Substitutions in a nanobody modelled against a plasmid stabilization protein

A helical glutamate, met by two arginines and a tyrosine of the starting nanobody, marked the site on the target, a plasmid stabilization protein from unclassified Alphaproteobacteria. Every structure and verdict on binding below came from computation, not experiment.

Target sequence: MTVRVFASRLAKAETDEVEAFLEEHSPSAARRFVEAMARAYQLLSEHPDIGTMGDRPGTRRLVVGNYIVSYRRRGDNVEIFAVRDARRRDARF

Starting binder sequence: QVQLQESGGGLVQAGDSLRLSCAASGRTFSLFAMGWFRQAPGKEREFVAASGGGTYYADSVKGRFTISRNNAKNTVYLQMNSLKPEDTAVYYCVAVRYPTRDTITEPDGYDYWGQGTQVTVSS

Modelled complex:
């Protein structure tokens, strides 16, 4: 059984920001990030509980390269609500 | 970000063929899926075909339509054979970078949409 995965407006903006930053510095790193994120979307659709528990009840985290994808289950859906640099203290949710 | 431009639409007779093309421009690296939806007047958008992680077709077009893709040019093609009046619609090119399997046939599974190209099949 699979679930629908979507990103919040904020998480889409954060993802776009990472992509733009990486492309400017290293197109190969940008490609690797995009490929890893695509695999993460697929993985979450198949295994929505695979991430570790987040700091708040009902949230989870999945590590994607140097970034943390924060998400929550919403009925038949998974909502990605943040994408943050894993090396920063404020990336934790 | 990504702009999609369709071409190849037109007026044809039933039984004819058309080939649609869609070129992506802008930040096009690693687009996972590209594909086609269509919308006839008064109807909802309908999935036609997609290429990304596999090849997908609506039942109504299987065996008649073929999707193909040139990743180096970020271009997707739809070869439409044995056209029927029921195929009359505006055909939209679609693309997404981060798809899931459950959304490949759904309109909200795609982030980028073209302006559409009209295909009209007369009997």
């Amino acid at each position: 059984m699979t679930v629908r995965v979507f990103a919040s407006r904020l998480a889409k903006a954060e993802t776009d920001e990472v992509e733009a930053f990486l492309e400017e510095h290293s197109p190969s790193a940008a490609r690797r990030f995009v490929e890893a994120m695509a695999r993460a979307y697929q993985l979450l659709s198949e295994h929505p509980d695979i991430g570790t528990m987040g700091d708040r009840p009902g949230t989870r985290r999945l590590v994607v390269g140097n970034y943390i994808v924060s998400y929550r289950r919403r009925g038949d859906n998974v909502e990605i609500f943040a994408v943050r640099d894993a090396r920063r203290r404020d990336a934790r949710f | 970000q990504v702009q999609l431009q369709e071409s190849g639409g037109g007026l044809v007779q039933a039984g004819d063929s058309l080939r649609l093309s869609c070129a992506a421009s802008g930040r096009t690296f690693s687009l996972f899926a590209m594909g086609w939806f269509r919308q006839a007047p008064g109807k909802e958008r309908e999935f036609v075909a997609a290429s990304g992680g596999g090849t997908y077709y609506a039942d109504s077009v299987k065996g008649r339509f073929t999707i193909s893709r040139n990743n180096a040019k970020n271009t997707v093609y739809l070869q439409m054979n044995s056209l029927k009046p029921e195929d009359t619609a505006v055909y939209y090119c679609v693309a997404v970078r981060y798809p899931t399997r459950d959304t490949i046939t759904e309109p909200d599974g795609y982030d980028y949409w073209g302006q559409g190209t009209q295909v009209t099949v007369s009997s």

Residues were numbered sequentially along each chain, not by an antibody scheme, making that glutamate target Glu19. The binder reached the site mainly through its CDR1 and CDR3 loops. Each candidate was made from and compared with the parent, the best design so far.

1. Y98S+T100N+D102E was predicted to be deleterious. Binder Tyr98 had lain against target Val34, Met37, Ala38 and Tyr41 and hydrogen-bonded to Glu19. Serine is probably too small to do both, but the candidate could not be placed reliably, and the other substitutions may have contributed.

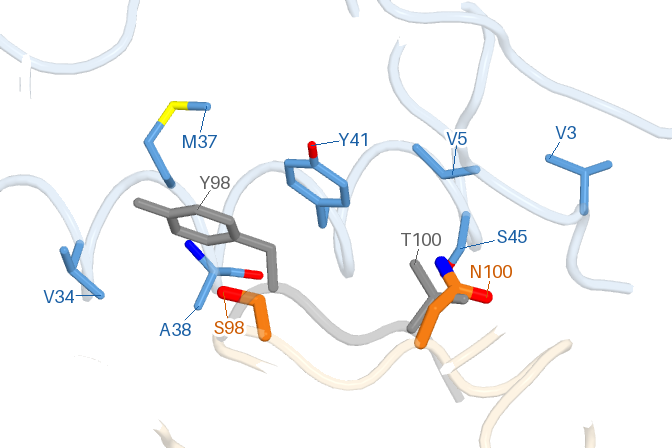
Y98S+T100N, overlaid on the parent's pose, with old side chains gray, new ones orange and target residues, including Val5, Met37 and Tyr41, blue. Only one of the repeated predictions is pictured each time, with dashes for its possible hydrogen bonds; the text counts only contacts that most of the models share.

2. F29Y+Y98R+P99V was predicted to be harmful. Binder Phe29 and Tyr98 had both rested on target Val34, while binder Pro99 made little contact. No dependable complex emerged, perhaps because arginine brought a charge to a largely nonpolar patch.

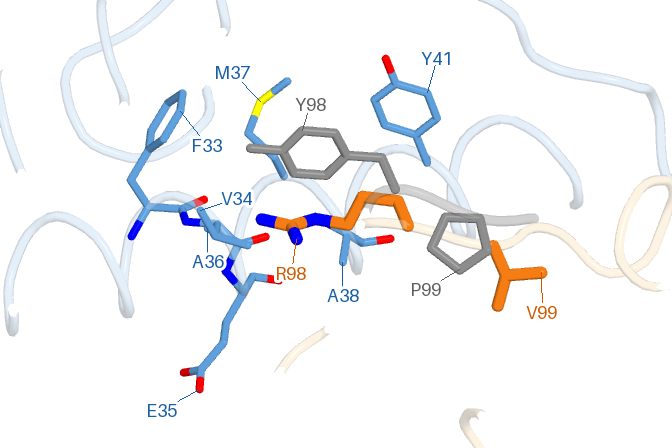
Y98R+P99V, overlaid on the parent's pose, beside target Val34, Met37 and Tyr41.

3. Y98H+P99E was predicted to be strongly deleterious. Histidine offered a smaller, more polar ring, and glutamate added a charge where binder Pro99 had grazed target Tyr41 and Gln42. The binding geometry was uncertain, and the two effects could not be separated.

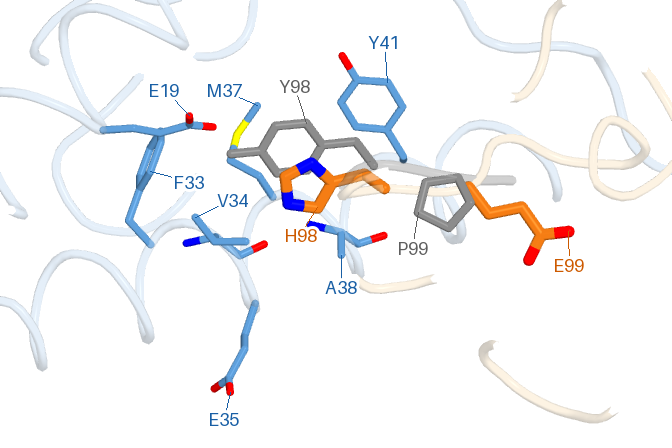
Y98H+P99E, overlaid on the parent's pose, beside target Glu19, Met37 and Tyr41.

4. For F29L+P99L, the predicted effect was harmful. Binder Phe29 had covered target Glu23, Ala30 and Val34. Leucine kept that position nonpolar, while replacing proline may have loosened CDR3, but without a trustworthy model the cause stayed open.

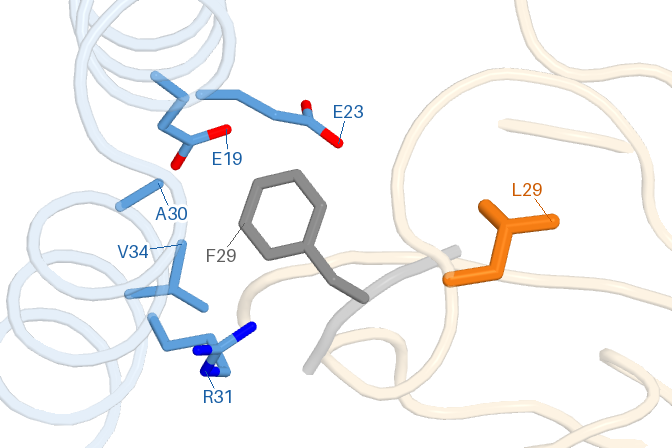
F29L beside target Glu23, Ala30 and Val34.

5. T100E+R101P+D102Y was predicted to be deleterious. Binder Thr100 had nestled against target Val5, Tyr41 and Ser45, and binder Asp102 had hydrogen-bonded to target Thr2. Binder Arg101 had formed a salt bridge with target Glu46, which proline cannot do. All three positions changed character, and the candidate found no clear placement.

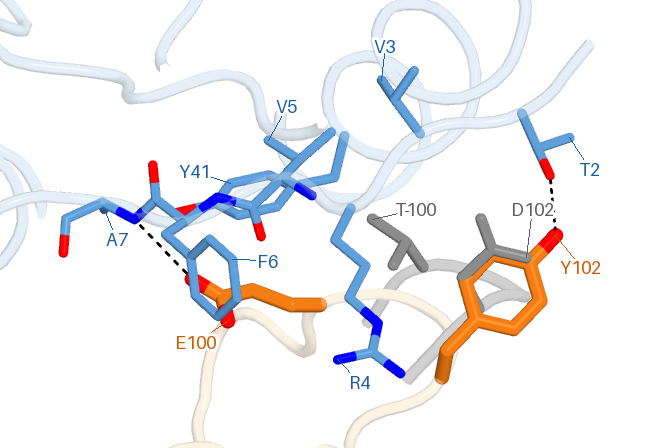
T100E+D102Y near target Thr2, Val5 and Tyr41.

6. S30T+Y98P+R101N was predicted to be harmful. It removed the binder ring that had reached from target Glu19 to Tyr41, along with the charge facing target Glu46, and enlarged a side chain beside target Val34. Any of these could have mattered, as the modelled complex was unreliable.

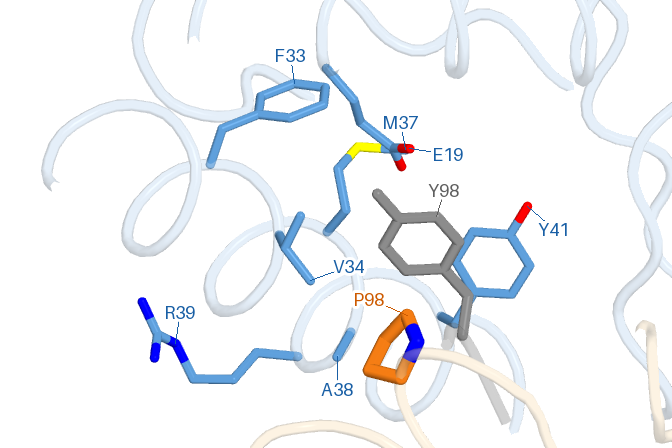
Y98P, overlaid on the parent's pose, near target Glu19, Met37 and Tyr41.

7. The prediction for F29N+R97W was strongly deleterious. Binder Arg97 had paired with target Glu19, and both replaced residues had touched target Val34. Losing a charge pair and a nonpolar ring together was a plausible cause, though the new arrangement was unresolved.

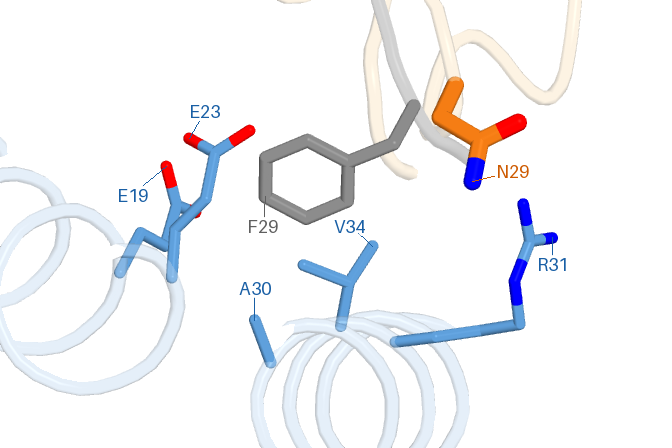
F29N, overlaid on the parent's pose, near target Glu23, Ala30 and Val34.

8. F29V was predicted to be neutral, and the starting design remained the parent. Binder Val29 made no lasting contact, whereas phenylalanine had reached target Glu23, Ala30 and Val34. The ring therefore seemed dispensable, at least when a nonpolar residue replaced it.

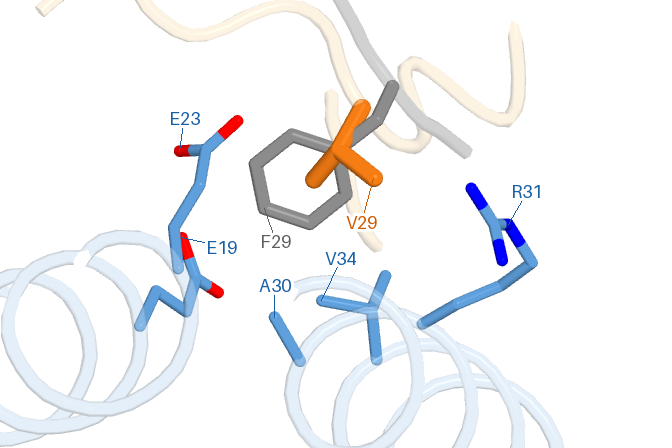
F29V with target Glu23, Ala30 and Val34.

9. T100I+R101N+D111L was predicted to be very harmful. Binder Arg101 and Asp111 had formed salt bridges with target Glu46 and Lys12, respectively. Both charges were removed, as was the binder hydroxyl at position 100, and no credible docking showed which mattered most.

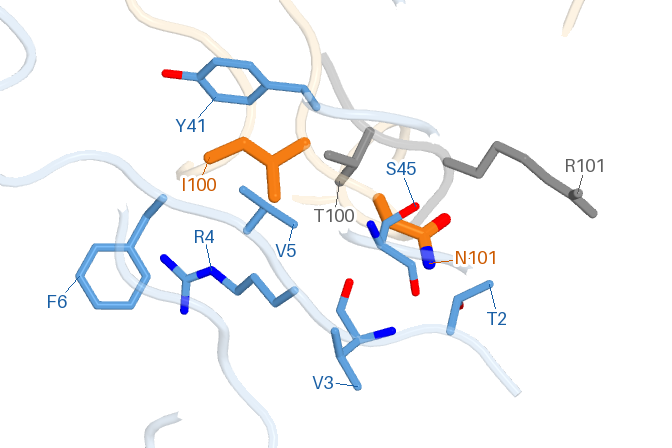
T100I+R101N, overlaid on the parent's pose, near target Val5, Tyr41 and Ser45.

10. S30G+Y56R+D108S was predicted to be beneficial and became the parent. Binder Gly30 only brushed target Val34, binder Ser108 gave up a salt bridge to target Arg4, and position 56 in CDR2 made no stable contact before or after. However, binder Pro99 now settled against target Ala38 and Tyr41. The gain may thus have come indirectly from loop adjustment, and no single substitution could be credited.

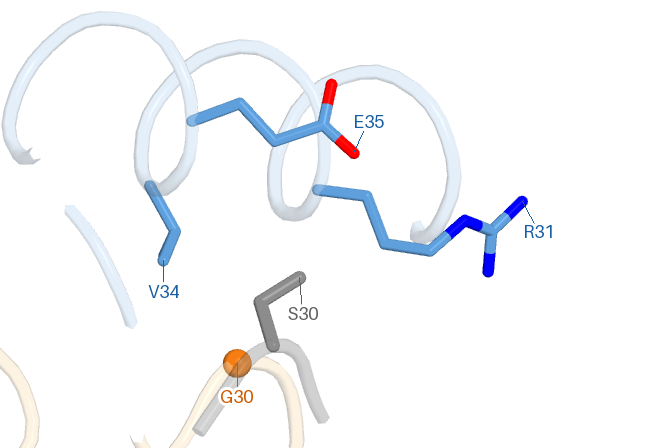
S30G beside target Arg31, Val34 and Glu35.

11. D111E was predicted to be deleterious. The salt bridge to target Lys12 survived, but binder Arg97, Tyr98 and Pro99 lost packing against target Val34, Glu19 and Ala38, respectively. Although binder residues 100 to 102 gained contacts, the extra methylene may have nudged CDR3 out of a better fit.

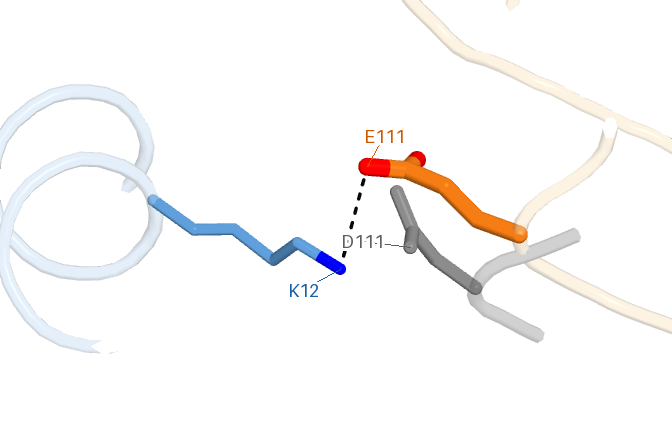
D111E with target Lys12.

12. F29L+D102N was predicted to be helpful and was carried forward. In the parent, binder Phe29 had touched only target Val34, whereas leucine also reached Glu23 and Ala30. Binder Asp102 had become disengaged, whereas asparagine met target Thr2 and hydrogen-bonded to the Val3 backbone. An amide can donate a hydrogen bond where a carboxylate cannot, which may have suited this stretch. Either substitution could have offset the packing lost at binder positions 97 to 99.

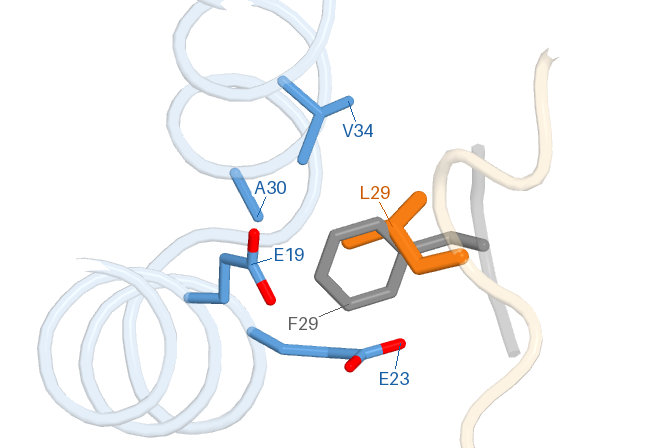
F29L with target Glu19, Glu23, Ala30 and Val34.

13. R97K was predicted to be harmful. Lysine kept the salt bridge to target Glu19, but binder Tyr98 lost its hydrogen bond to that same residue. Arginine's broad guanidinium group may have held the glutamate where both binder residues could reach it.

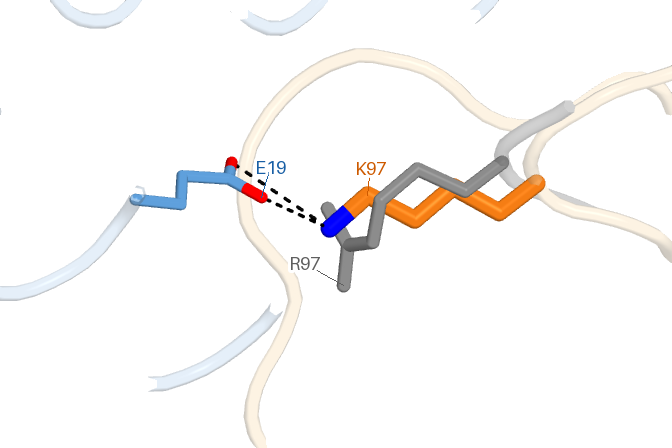
R97K with target Glu19.

14. For L29M+G30A+F32W, the predicted effect was deleterious. Binder Leu29 had covered target Glu23, Ala30 and Val34, and binder Phe32 had covered target Val34, Glu35 and Ala38. None of the new residues held a contact, and binder Thr103 left target Arg4. The longer or bulkier side chains may have kept CDR1 from seating on the helix.

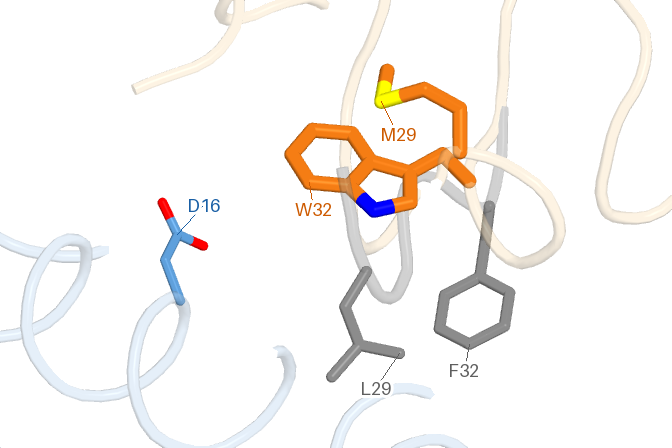
L29M+F32W, with the parent overlaid on the candidate's pose, near target Asp16.

15. Y98V+T103A was predicted to be strongly deleterious. The binder sat differently, with Val98 meeting target Lys12 and Thr15 instead of Glu19 and the patch from Val34 to Tyr41. Binder Ala103 did not keep threonine's contact with target Arg4. Valine probably lacked the reach of tyrosine, although its effect was not isolated.

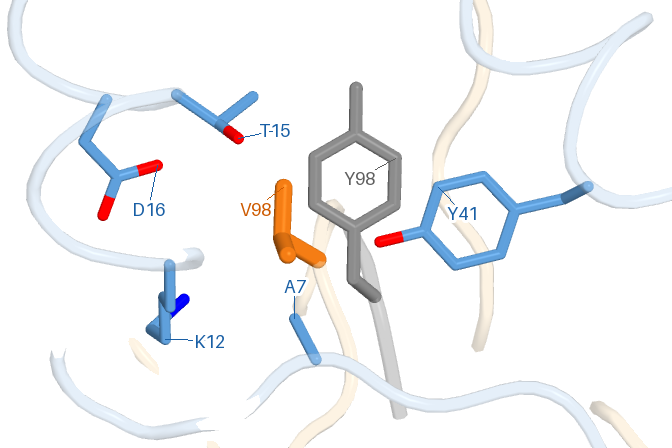
Y98V, with the parent overlaid on the candidate's pose, near target Lys12, Thr15 and Tyr41.

16. L29N was predicted to be very harmful. The binder shifted, and Asn29 merely skimmed target Arg31, Val34 and Glu35, abandoning leucine's seat on Glu23, Ala30 and Val34. Since valine had lost these contacts without penalty in an earlier parent, the polar amide seemed a likelier cause than lost packing alone.

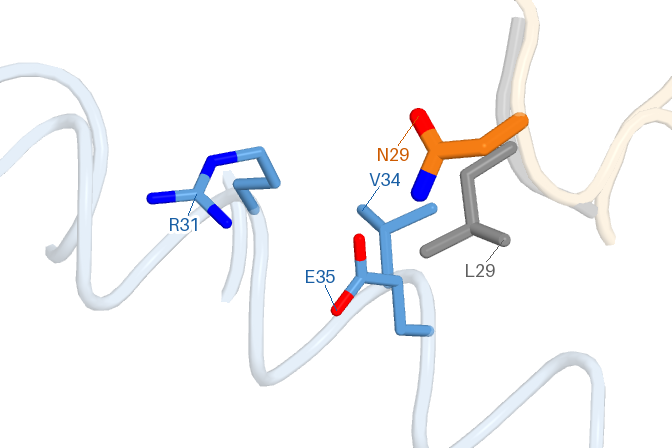
L29N, with the parent overlaid on the candidate's pose, near target Arg31, Val34 and Glu35.

17. F32M+R97V+N102I was predicted to be severely deleterious. The binder gave up its ring over target Val34, Glu35 and Ala38, a charge facing target Glu19, and the amide near the target Val3 backbone. The candidate could not be positioned with confidence, leaving each loss's share unknown.

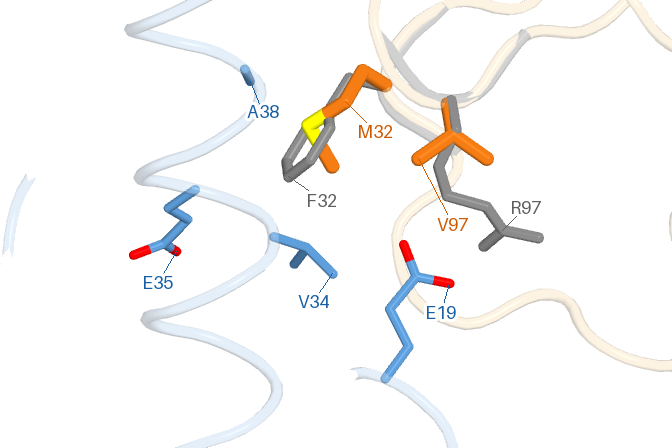
F32M+R97V, overlaid on the parent's pose, near target Glu19, Val34 and Ala38.

18. R27N+F32K was predicted to be harmful. Binder Lys32 still lay against target Val34 and Ala38 and added a salt bridge to Glu35, but binder Asn27 forfeited arginine's bridges to target Asp16 and Glu19. That loss, or the missing aromatic ring, may have outweighed the gains, which included a new pairing of binder Arg97 with target Asp16.

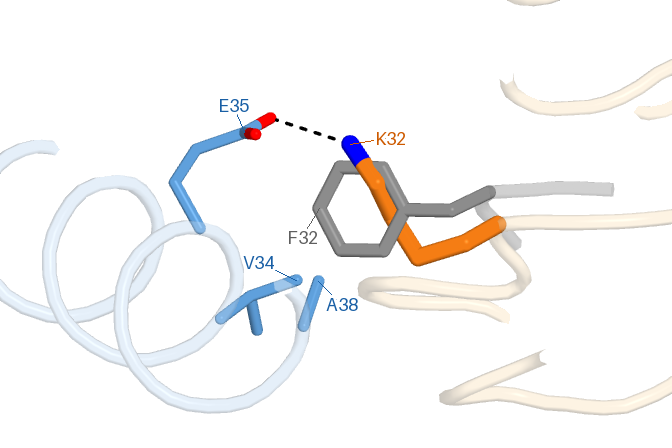
F32K beside target Val34, Glu35 and Ala38.

19. P99Y was predicted to be beneficial and was kept. Binder Pro99 had only grazed target Gln42, whereas tyrosine hydrogen-bonded to it through the binder backbone. Proline lacks a backbone NH, so the gain may have owed more to the main chain than to the ring, although earlier replacements of this proline, all combined with other substitutions, had fared poorly. Binder Asn102 gained contact with target Arg4 but lost its bond to Val3, and binder Arg101 lost its bridge to target Glu46.

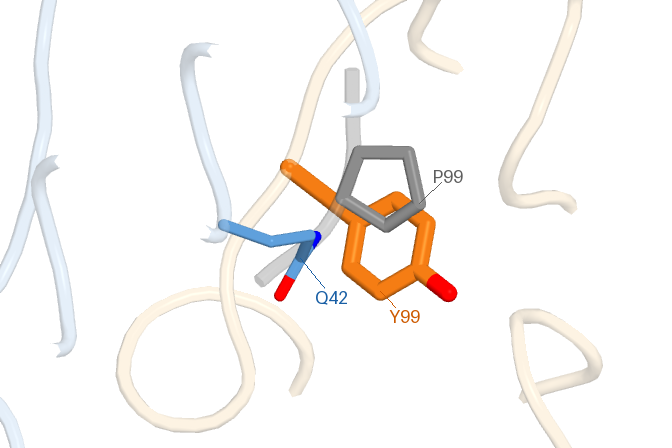
P99Y with target Gln42.

Candidate 19 was the best design overall. It carried F29L+S30G+Y56R+P99Y+D102N+D108S and was predicted to be far better than the start, with a confidently modelled interface.

Final binder sequence: QVQLQESGGGLVQAGDSLRLSCAASGRTLGLFAMGWFRQAPGKEREFVAASGGGTRYADSVKGRFTISRNNAKNTVYLQMNSLKPEDTAVYYCVAVRYYTRNTITEPSGYDYWGQGTQVTVSS

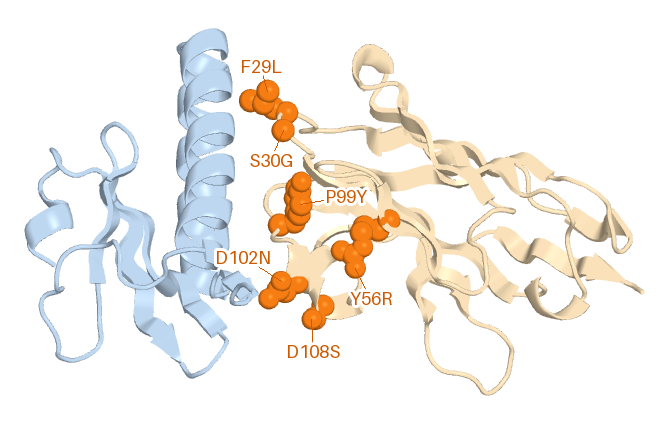
The whole final complex, with the target pale blue, the binder pale orange and side chains that differ from the start as orange spheres.

The predictions favored a binder that covered the target's nonpolar helical face and matched the charges around it. Binder Tyr98 appeared central, with its ring on target Val34, Met37, Ala38 and Tyr41 and a hydrogen bond to Glu19. Every candidate lacking it fared worse, though none changed it alone. Nearby, the favored CDR1 had nonpolar Leu29, small Gly30 and aromatic Phe32. Among charged binder residues, shape also seemed to count: arginine was preferred to lysine at 97, facing target Glu19, and aspartate to glutamate at 111, facing target Lys12.

At the edges, the favored binder paired its Arg27 and Glu106 with target Glu23 and Arg4, respectively, and bonded its Tyr99 backbone to target Gln42. Its small, uncharged polar Thr100, Asn102 and Thr103 lay along the target's N-terminal segment. The predictions argued against asparagine at binder position 29, enlarging several CDR1 residues together, and stripping several CDR3 contacts at once.